Client: The surface in question is one side of a small helical domain: a greasy patch edged with acidic and basic residues, running from one helix across a loop to a neighbouring helix. It belongs to the carrier domain of highly reducing polyketide synthase 2 from Gibberella zeae, the kind of domain that carries the growing chain during synthesis. The binder is a nanobody of 122 residues.
Target sequence: SDARERQQVVIRAIAAKLARAMSISPDDVEPSKPLSSYGVDSLMAVELRNWINKEFSSTVAVFDIIGSVSIAGVAEVVEARS
Starting binder sequence: QVQLVESGGGLVQAGGSLRLSCAASGRDFIIYNTGWFRQAPGKERDIVAAIRWSSGRTYYADSVKGRFTISRDNAKNTVYLQMNSLKPEDTAVYYCNAKVRDESGPGPYKSWGQGTQVTVSS

Predicted complex (target, then binder):
């Protein structure tokens, strides 16, 4: 499949992980909204970073998550650093 | 928006200690979940330590584990980073990022400080 399809898979996986971590419906997670809008703090960002790097074999930094980027933005970093 | 203020940075010899503080600039704000980040010249900003207000759960980057301690003083509404056994590679601008709540305002939001310089000489 093409790069867009791969990125959509990453986006959906991160969104699902966030929904579980925050105890919210996956339908309430919008990939274009900043992660800060869901109340992601620094410790949650560490946990998410660890999961992302294991799941996608990437080297995303915690700042890539907490720095007011969206799930879609994080997925772009994952693609760039995997 | 409230301004977080880092303080306690400075110049120190290798092996020395510093304690950084992160506090809100206004009296009606409560600091909750806090992370300390640092950025050395030519490097990306990355996490050093974090603390969750409700549980006191902490995180430390491997490079600082055993040397740095994050803590919170609820009475002073301040989060500290105690830095011991400092090394030249700890030289950086240190930033706090925290969840902040206005006691009389709407729900919480996240804020960054402007940073405090730590320089460790060999």
């Amino acid at each position: 499949s093409d790069a867009r399809e791969r990125q959509q898979v990453v986006i959906r996986a991160i969104a699902a992980k966030l929904a579980r971590a925050m105890s919210i419906s996956p339908d309430d997670v919008e990939p274009s909204k900043p992660l800060s809008s869901y109340g992601v703090d620094s410790l949650m960002a560490v946990e998410l970073r660890n999961w992302i790097n294991k799941e996608f074999s990437s080297t995303v930094a915690v700042f890539d998550i907490i720095g007011s980027v969206s799930i879609a933005g994080v997925a772009e970093v994952v693609e760039a650093r995997s | 928006q409230v301004q977080l203020v880092e303080s306690g940075g400075g110049l120190v010899q290798a092996g020395g200690s510093l304690r950084l503080s992160c506090a809100a600039s206004g009296r009606d704000f409560i600091i909750y979940n806090t992370g300390w980040f640092r950025q050395a010249p030519g490097k990306e900003r990355d996490i050093v330590a974090a603390i969750r207000w409700s549980s006191g759960r902490t995180y430390y980057a491997d490079s600082v584990k055993g040397r740095f301690t994050i803590s919170r003083d609820n009475a002073k509404n301040t989060v500290y980073l105690q830095m011991n056994s400092l090394k030249p590679e700890d030289t950086a601008v240190y930033y706090c990022n925290a969840k902040v709540r206005d006691e009389s305002g709407p729900g919480p939001y996240k804020s960054w400080g402007q940073g405090t310089q730590v320089t460790v000489s060999s």
How does the binder cover that patch, and how far can the answers be trusted?

Consultant: Every structure and every effect here is computed, with each effect resting on how a structure prediction model rates the interface, and nothing is measured. In the starting model, the binder's framework residues Phe37, Arg45, Ile47 and Trp112 cover the target's greasy side, made of Val46, Val62, Phe63 and Ile66. Binder Glu44 pairs with target Arg81, and binder Arg57 with target Glu47. The binder's loops reach the other end, around target Ser36, Val40, Asp41, Ser42 and Leu43: Asn33 and Arg52 both engage Asp41, Ala50 rests on Ser42 and Leu43, and Lys110 lies near Ser36 and Ile66. Tyr59 touches target Val46 and Arg49.

Client: Start with CDR1. What does Gly35Asn do, putting an amide side chain where there is none?

Consultant: This mutant is expected to be a weaker binder than the starting design, which remains the best design so far. Gly35 only just reaches target Ser42, and the model cannot place Asn35 with confidence, so no new contact can be credited to it. A likely reason is size: glycine leaves room that a larger side chain has to fill.

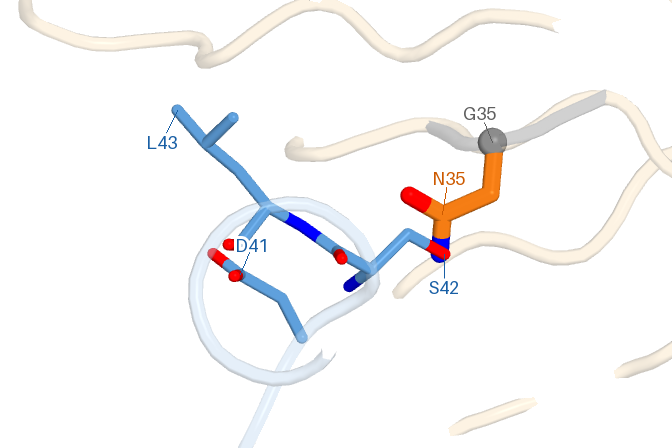
Gly35Asn laid onto the earlier design's pose, with the old side chain in gray, the new one in orange and target Asp41, Ser42 and Leu43 in blue. Here and below, any dashes link polar atoms that lie close in one sampled model; some don't hold up in repeat predictions, and the text doesn't count them.

Client: And Arg52Phe in CDR2, which trades a positive charge for an aromatic ring?

Consultant: It is inferior by the score, so the starting design stays in place. Arg52 forms a salt bridge with target Asp41 and also lies against Leu43. Phe52 has no reliably predicted position, and it carries no charge to answer the aspartate. Losing that charge pairing probably accounts for the drop.

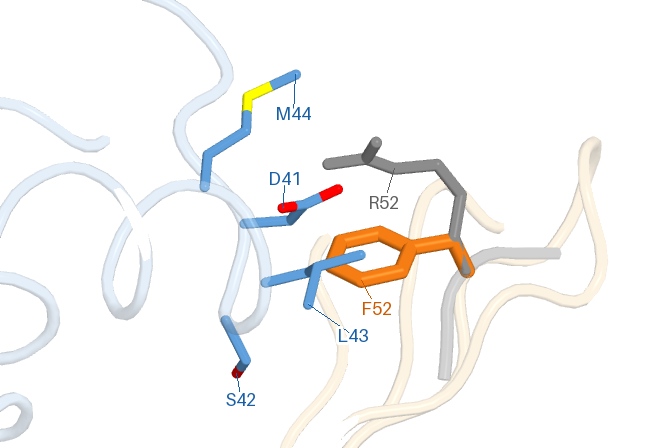
Arg52Phe laid onto the earlier design's pose, with target Asp41, Ser42, Leu43 and Met44.

Client: Back in CDR1, what about Asn33Asp? The size hardly changes, but the side chain becomes negative.

Consultant: The substitution is predicted to be harmless, with no clear change either way, and the best design so far is still the starting one. Asn33 hydrogen-bonds to target Asp41 and packs against it. Asp33 keeps the packing but sets two negative charges close together. Elsewhere, Phe37 loses its contact with target Phe63, and Tyr59 its hydrogen bond to Arg49. One would expect a cost from all this, and the contacts do not explain why none appears.

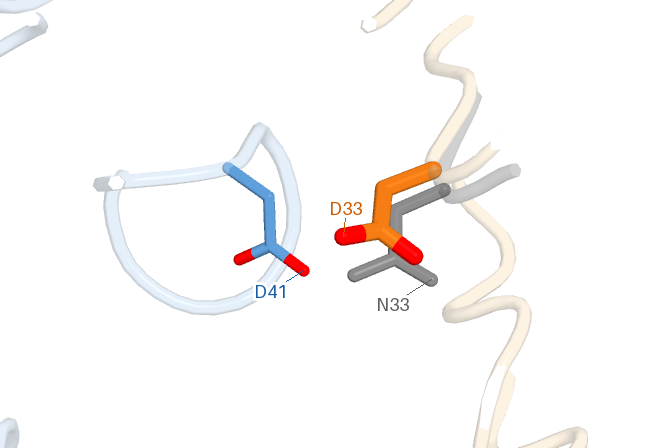
Asn33Asp beside target Asp41.

Client: Next is CDR3: Lys110Phe, a flexible charged chain replaced by an aromatic one.

Consultant: This one is predicted to boost binding by a large margin, and it becomes the best design so far. Lys110 packs on target Ser36 and Ile66 and hydrogen-bonds to the backbone of Val40. Phe110 gives up those contacts and lies against Gly39, Val40 and Asp41 instead. The inference is that a broad, uncharged ring covers this loop better than a lysine does, even at the price of a hydrogen bond.

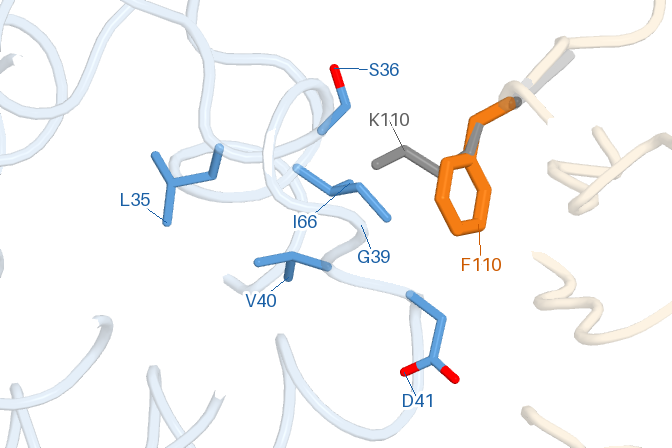
Lys110Phe with target Leu35, Ser36, Gly39, Val40, Asp41 and Ile66.

Client: With Phe110 in place, what follows from Glu103Lys, a charge reversal further back in CDR3?

Consultant: Predicted binding falls sharply, and the design with Phe110 is kept. Neither Glu103 nor Lys103 holds a steady contact with the target, so the cause is not visible at the site itself. The surroundings do shift: Asn33 swaps its hydrogen bond to target Asp41 for one to Ser42, Asp46 gains a salt bridge with Arg49 and packing on Ala61, and Ala50 and Phe110 lose their contacts with Ser42 and Gly39. These gains and losses do not explain so large a drop.

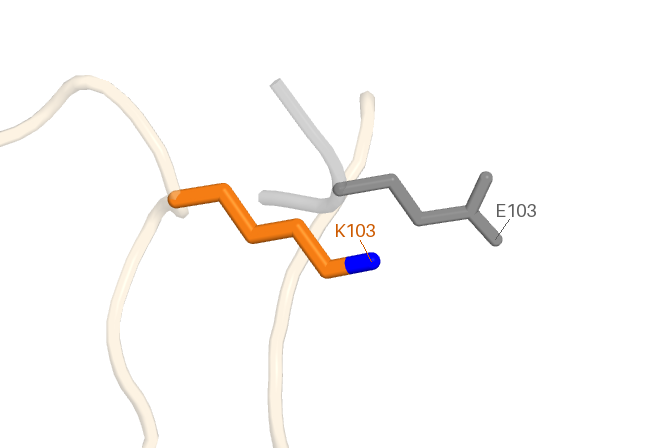
Glu103Lys, with the old binder laid onto the new pose and no target residue close enough to be drawn.

Client: Then Tyr59Leu in CDR2, which removes both the ring and its hydroxyl?

Consultant: The mutant is far inferior by the score and is not carried forward. Tyr59 packs on target Val46 and hydrogen-bonds to Arg49. Leu59 still packs on Val46 and adds Leu43, but it has no polar group to offer the arginine, which may be what costs it. Other contacts move as well, including the loss of the salt bridge between Arg57 and target Glu47, so the blame cannot be pinned on one bond.

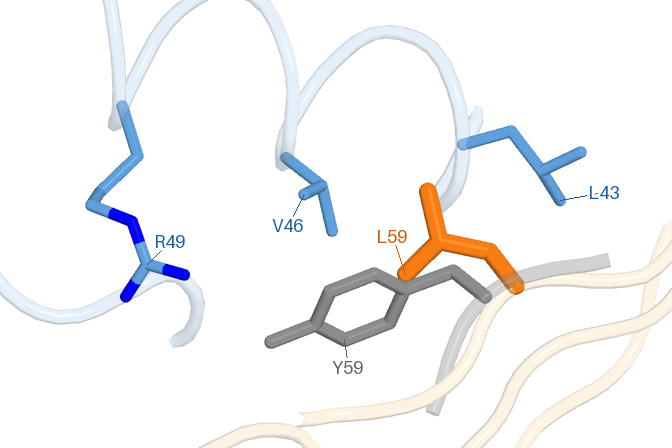
Tyr59Leu with target Leu43, Val46 and Arg49.

Client: Position 35 again, this time Gly35Arg: long, and positively charged.

Consultant: It is predicted to be very harmful, and the best design so far is unchanged. Gly35 makes only slight contact with target Ser42, while Arg35 has no position the model is sure of. Bulk is again the simplest explanation, since Asn and Arg differ in charge yet both do worse than glycine here.

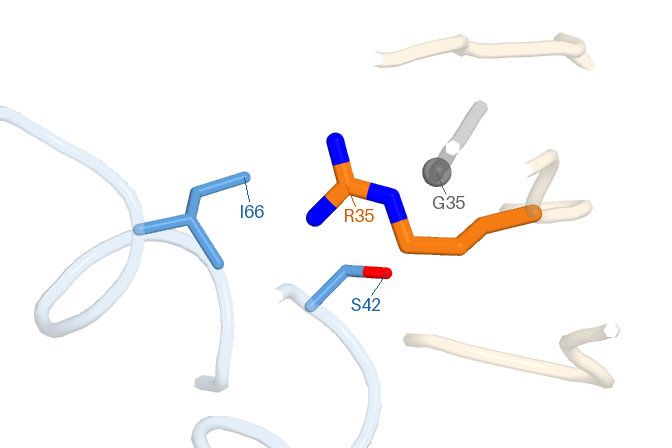
Gly35Arg with target Ser42 and Ile66.

Client: What if Asn33 becomes aromatic, as Asn33Phe?

Consultant: A much weaker binder is expected, so asparagine stays. Asn33 hydrogen-bonds to target Asp41 and packs on it. Phe33 cannot make that hydrogen bond through its side chain, and its placement is uncertain. A greasy ring next to an aspartate is probably a poor match, whereas the polar Asp33 is tolerated in the starting design.

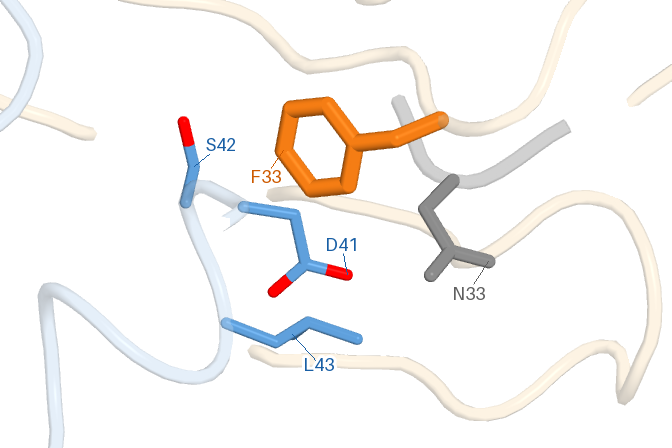
Asn33Phe with target Asp41, Ser42 and Leu43.

Client: Phe110 is now part of the design. How does Phe110His compare, still a ring but smaller and more polar?

Consultant: Phe110His is predicted to diminish binding strongly, and Phe110 remains. The phenylalanine lies against target Gly39, Val40 and Asp41, but the histidine is not placed with any confidence. Being aromatic is evidently not enough in the model; the greasier character of phenylalanine seems to matter too.

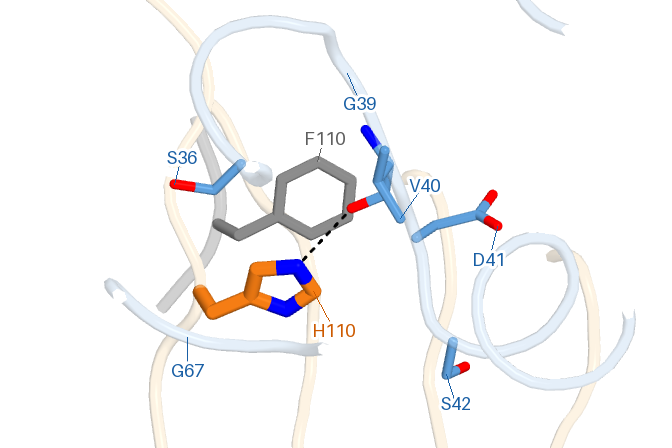
Phe110His with target Ser36, Gly39, Val40, Asp41, Ser42 and Gly67.

Client: And Asn97Phe, at the start of CDR3?

Consultant: By the score this mutant is far inferior, and the best design so far holds. Asn97 sits at the edge of contact with target Ser42 and Ile66. Phe97 is much larger, and the model gives it no dependable position. A plausible reading is that there is little space here for a big ring, even with an isoleucine nearby.

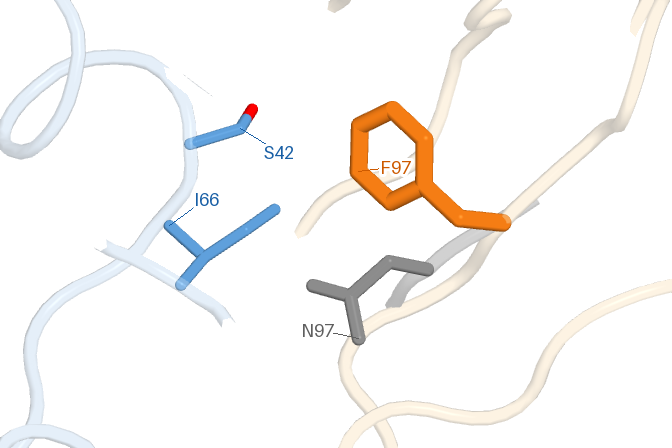
Asn97Phe with target Ser42 and Ile66.

Client: Tyr59Phe looks like a finer test, since it removes only the hydroxyl.

Consultant: Even so, the mutant is expected to be a far weaker binder, and tyrosine is retained. Phe59 keeps the packing on target Val46 and loses the hydrogen bond to Arg49. That points to the hydroxyl as the valuable part. One caution applies: Asn33Asp also loses this hydrogen bond, with no clear penalty, so the bond alone may not be the whole story.

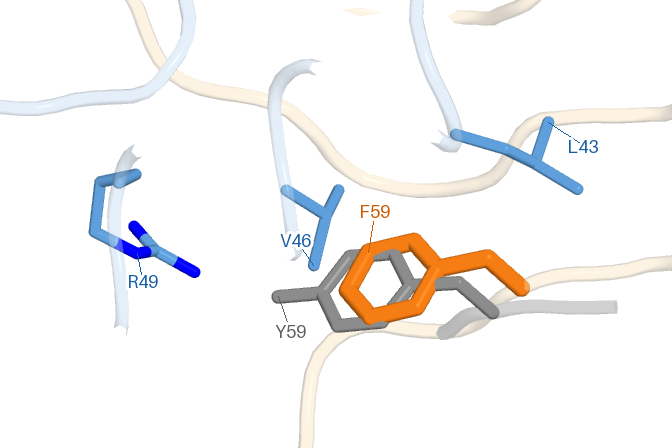
Tyr59Phe with target Leu43, Val46 and Arg49.

Client: Does Arg52Tyr, a ring that carries a hydroxyl, fare differently from the phenylalanine at that position?

Consultant: No, it is predicted to be strongly harmful, and Arg52 stays. The salt bridge with target Asp41 and the packing on Leu43 give way to a tyrosine whose position is unclear. Since neither ring replaces arginine successfully, the positive charge facing Asp41 is the likely asset.

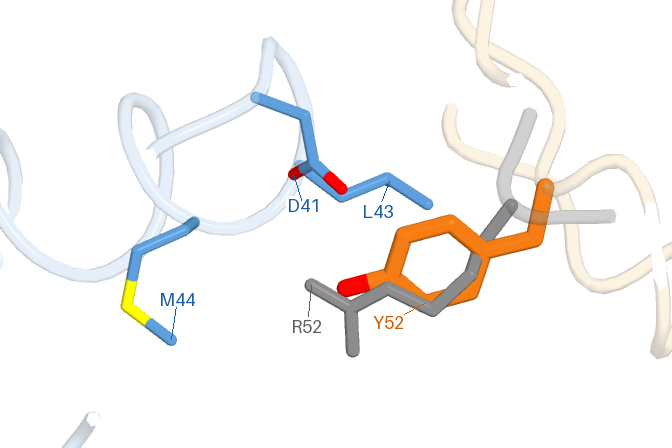
Arg52Tyr laid onto the earlier design's pose, with target Asp41, Leu43 and Met44.

Client: Now Lys99Leu in CDR3, which swaps a charged side chain for a greasy one.

Consultant: The mutant is superior by the score, a plain gain, and it becomes the best design so far, carrying both Phe110 and Leu99. Lys99 has no steady contact with the target, while Leu99 packs on Ser36 and Asp41. Nearby, Asn33 trades its hydrogen bond to Asp41 for bonds to the side chain and backbone of Ser42, and Phe110 exchanges Gly39 for Ser36. A compact greasy side chain probably settles against this surface more easily than a lysine, though the rearrangement may contribute.

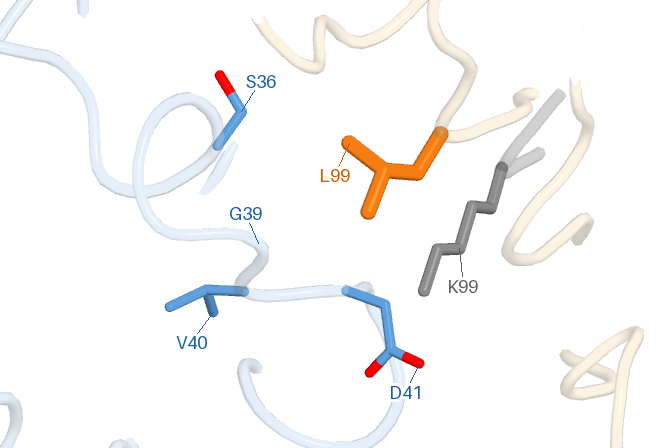
Lys99Leu with target Ser36, Gly39, Val40 and Asp41.

Client: What does Leu99Asp do at the same position?

Consultant: A large loss in binding is predicted, and Leu99 is kept. Asp99 does find partners, hydrogen-bonding to the side chain and backbone of target Ser42, but it also brings a negative charge close to Asp41. Asn33 gives up its own bonds to Ser42 and returns to Asp41. Repulsion between the two acids is the likely reason the new hydrogen bonds do not pay.

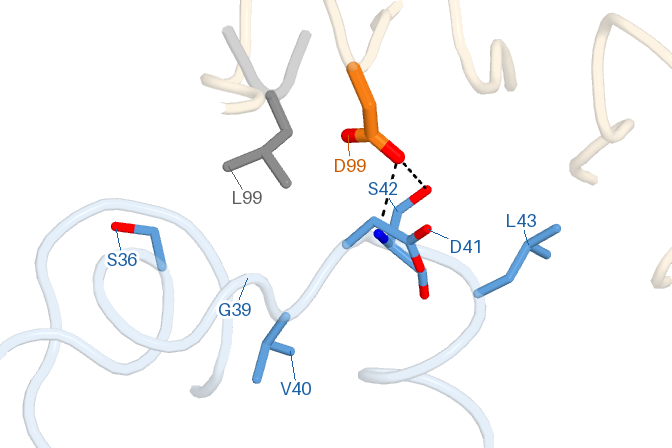
Leu99Asp with target Ser36, Gly39, Val40, Asp41, Ser42 and Leu43.

Client: In CDR2, how about Ile51Val, one carbon shorter?

Consultant: It is predicted to be harmless, neither better nor worse, so the best design so far does not change. Both side chains make only marginal contact with target Leu43, and both are greasy and similar in size, which fits the flat result.

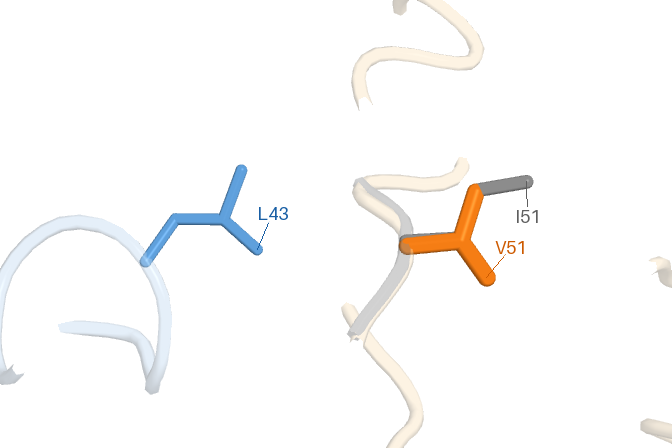
Ile51Val beside target Leu43.

Client: And Asn33Gln, the same amide on a longer arm?

Consultant: No real difference is predicted, and Asn33 stays. Gln33 keeps the packing on target Asp41 and both hydrogen bonds to Ser42, and it adds packing on Ser42 and Leu43. Tyr59 also picks up Leu43. The preserved amide chemistry probably explains why little is lost; why the extra packing brings no gain is not clear from the contacts.

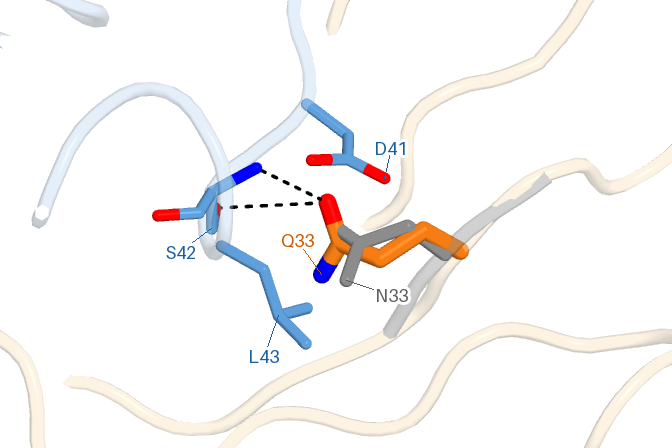
Asn33Gln with target Asp41, Ser42 and Leu43.

Client: Which design stands at the end?

Consultant: The best overall is the starting nanobody with Lys110Phe + Lys99Leu, and it is predicted to be a far stronger binder than the start.
Final binder sequence: QVQLVESGGGLVQAGGSLRLSCAASGRDFIIYNTGWFRQAPGKERDIVAAIRWSSGRTYYADSVKGRFTISRDNAKNTVYLQMNSLKPEDTAVYYCNALVRDESGPGPYFSWGQGTQVTVSS

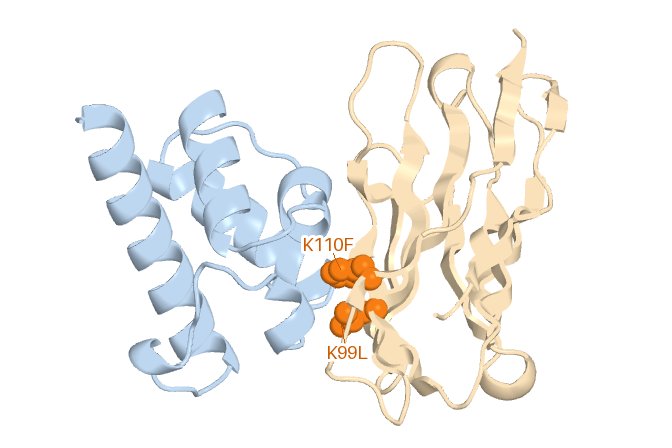
The whole final complex, with the target in pale blue, the binder in pale orange and the side chains that differ from the start as orange spheres.

Client: So what does this target want from a binder?

Consultant: The predictions favor greasy side chains in CDR3 against the stretch from target Ser36 to Asp41. Position 110 prefers phenylalanine to lysine or histidine, and position 99 prefers leucine to lysine or aspartate. Near target Asp41, they favor a positive charge at position 52, where phenylalanine and tyrosine both fall short, and they warn against a negative one at position 99. Position 33 is more forgiving: asparagine and glutamine score alike, and aspartate is tolerated in the starting design, but phenylalanine is not.

Position 59 calls for tyrosine, hydroxyl included. Its hydrogen bond to target Arg49 is absent from the final model, though, so the exact reason stays open. Position 35 is best left as glycine, and position 97 does not take a phenylalanine. Position 51 accepts isoleucine or valine. Glu103 is worth keeping against lysine, for reasons the contacts do not show.

The framework residues that cover target Val46, Val62, Phe63 and Ile66 are never varied, nor are the charge pairs from Glu44 to target Arg81 and from Arg57 to target Glu47. Keeping them is sensible because their chemistry matches the surface, but their individual worth is untested even in the predictions.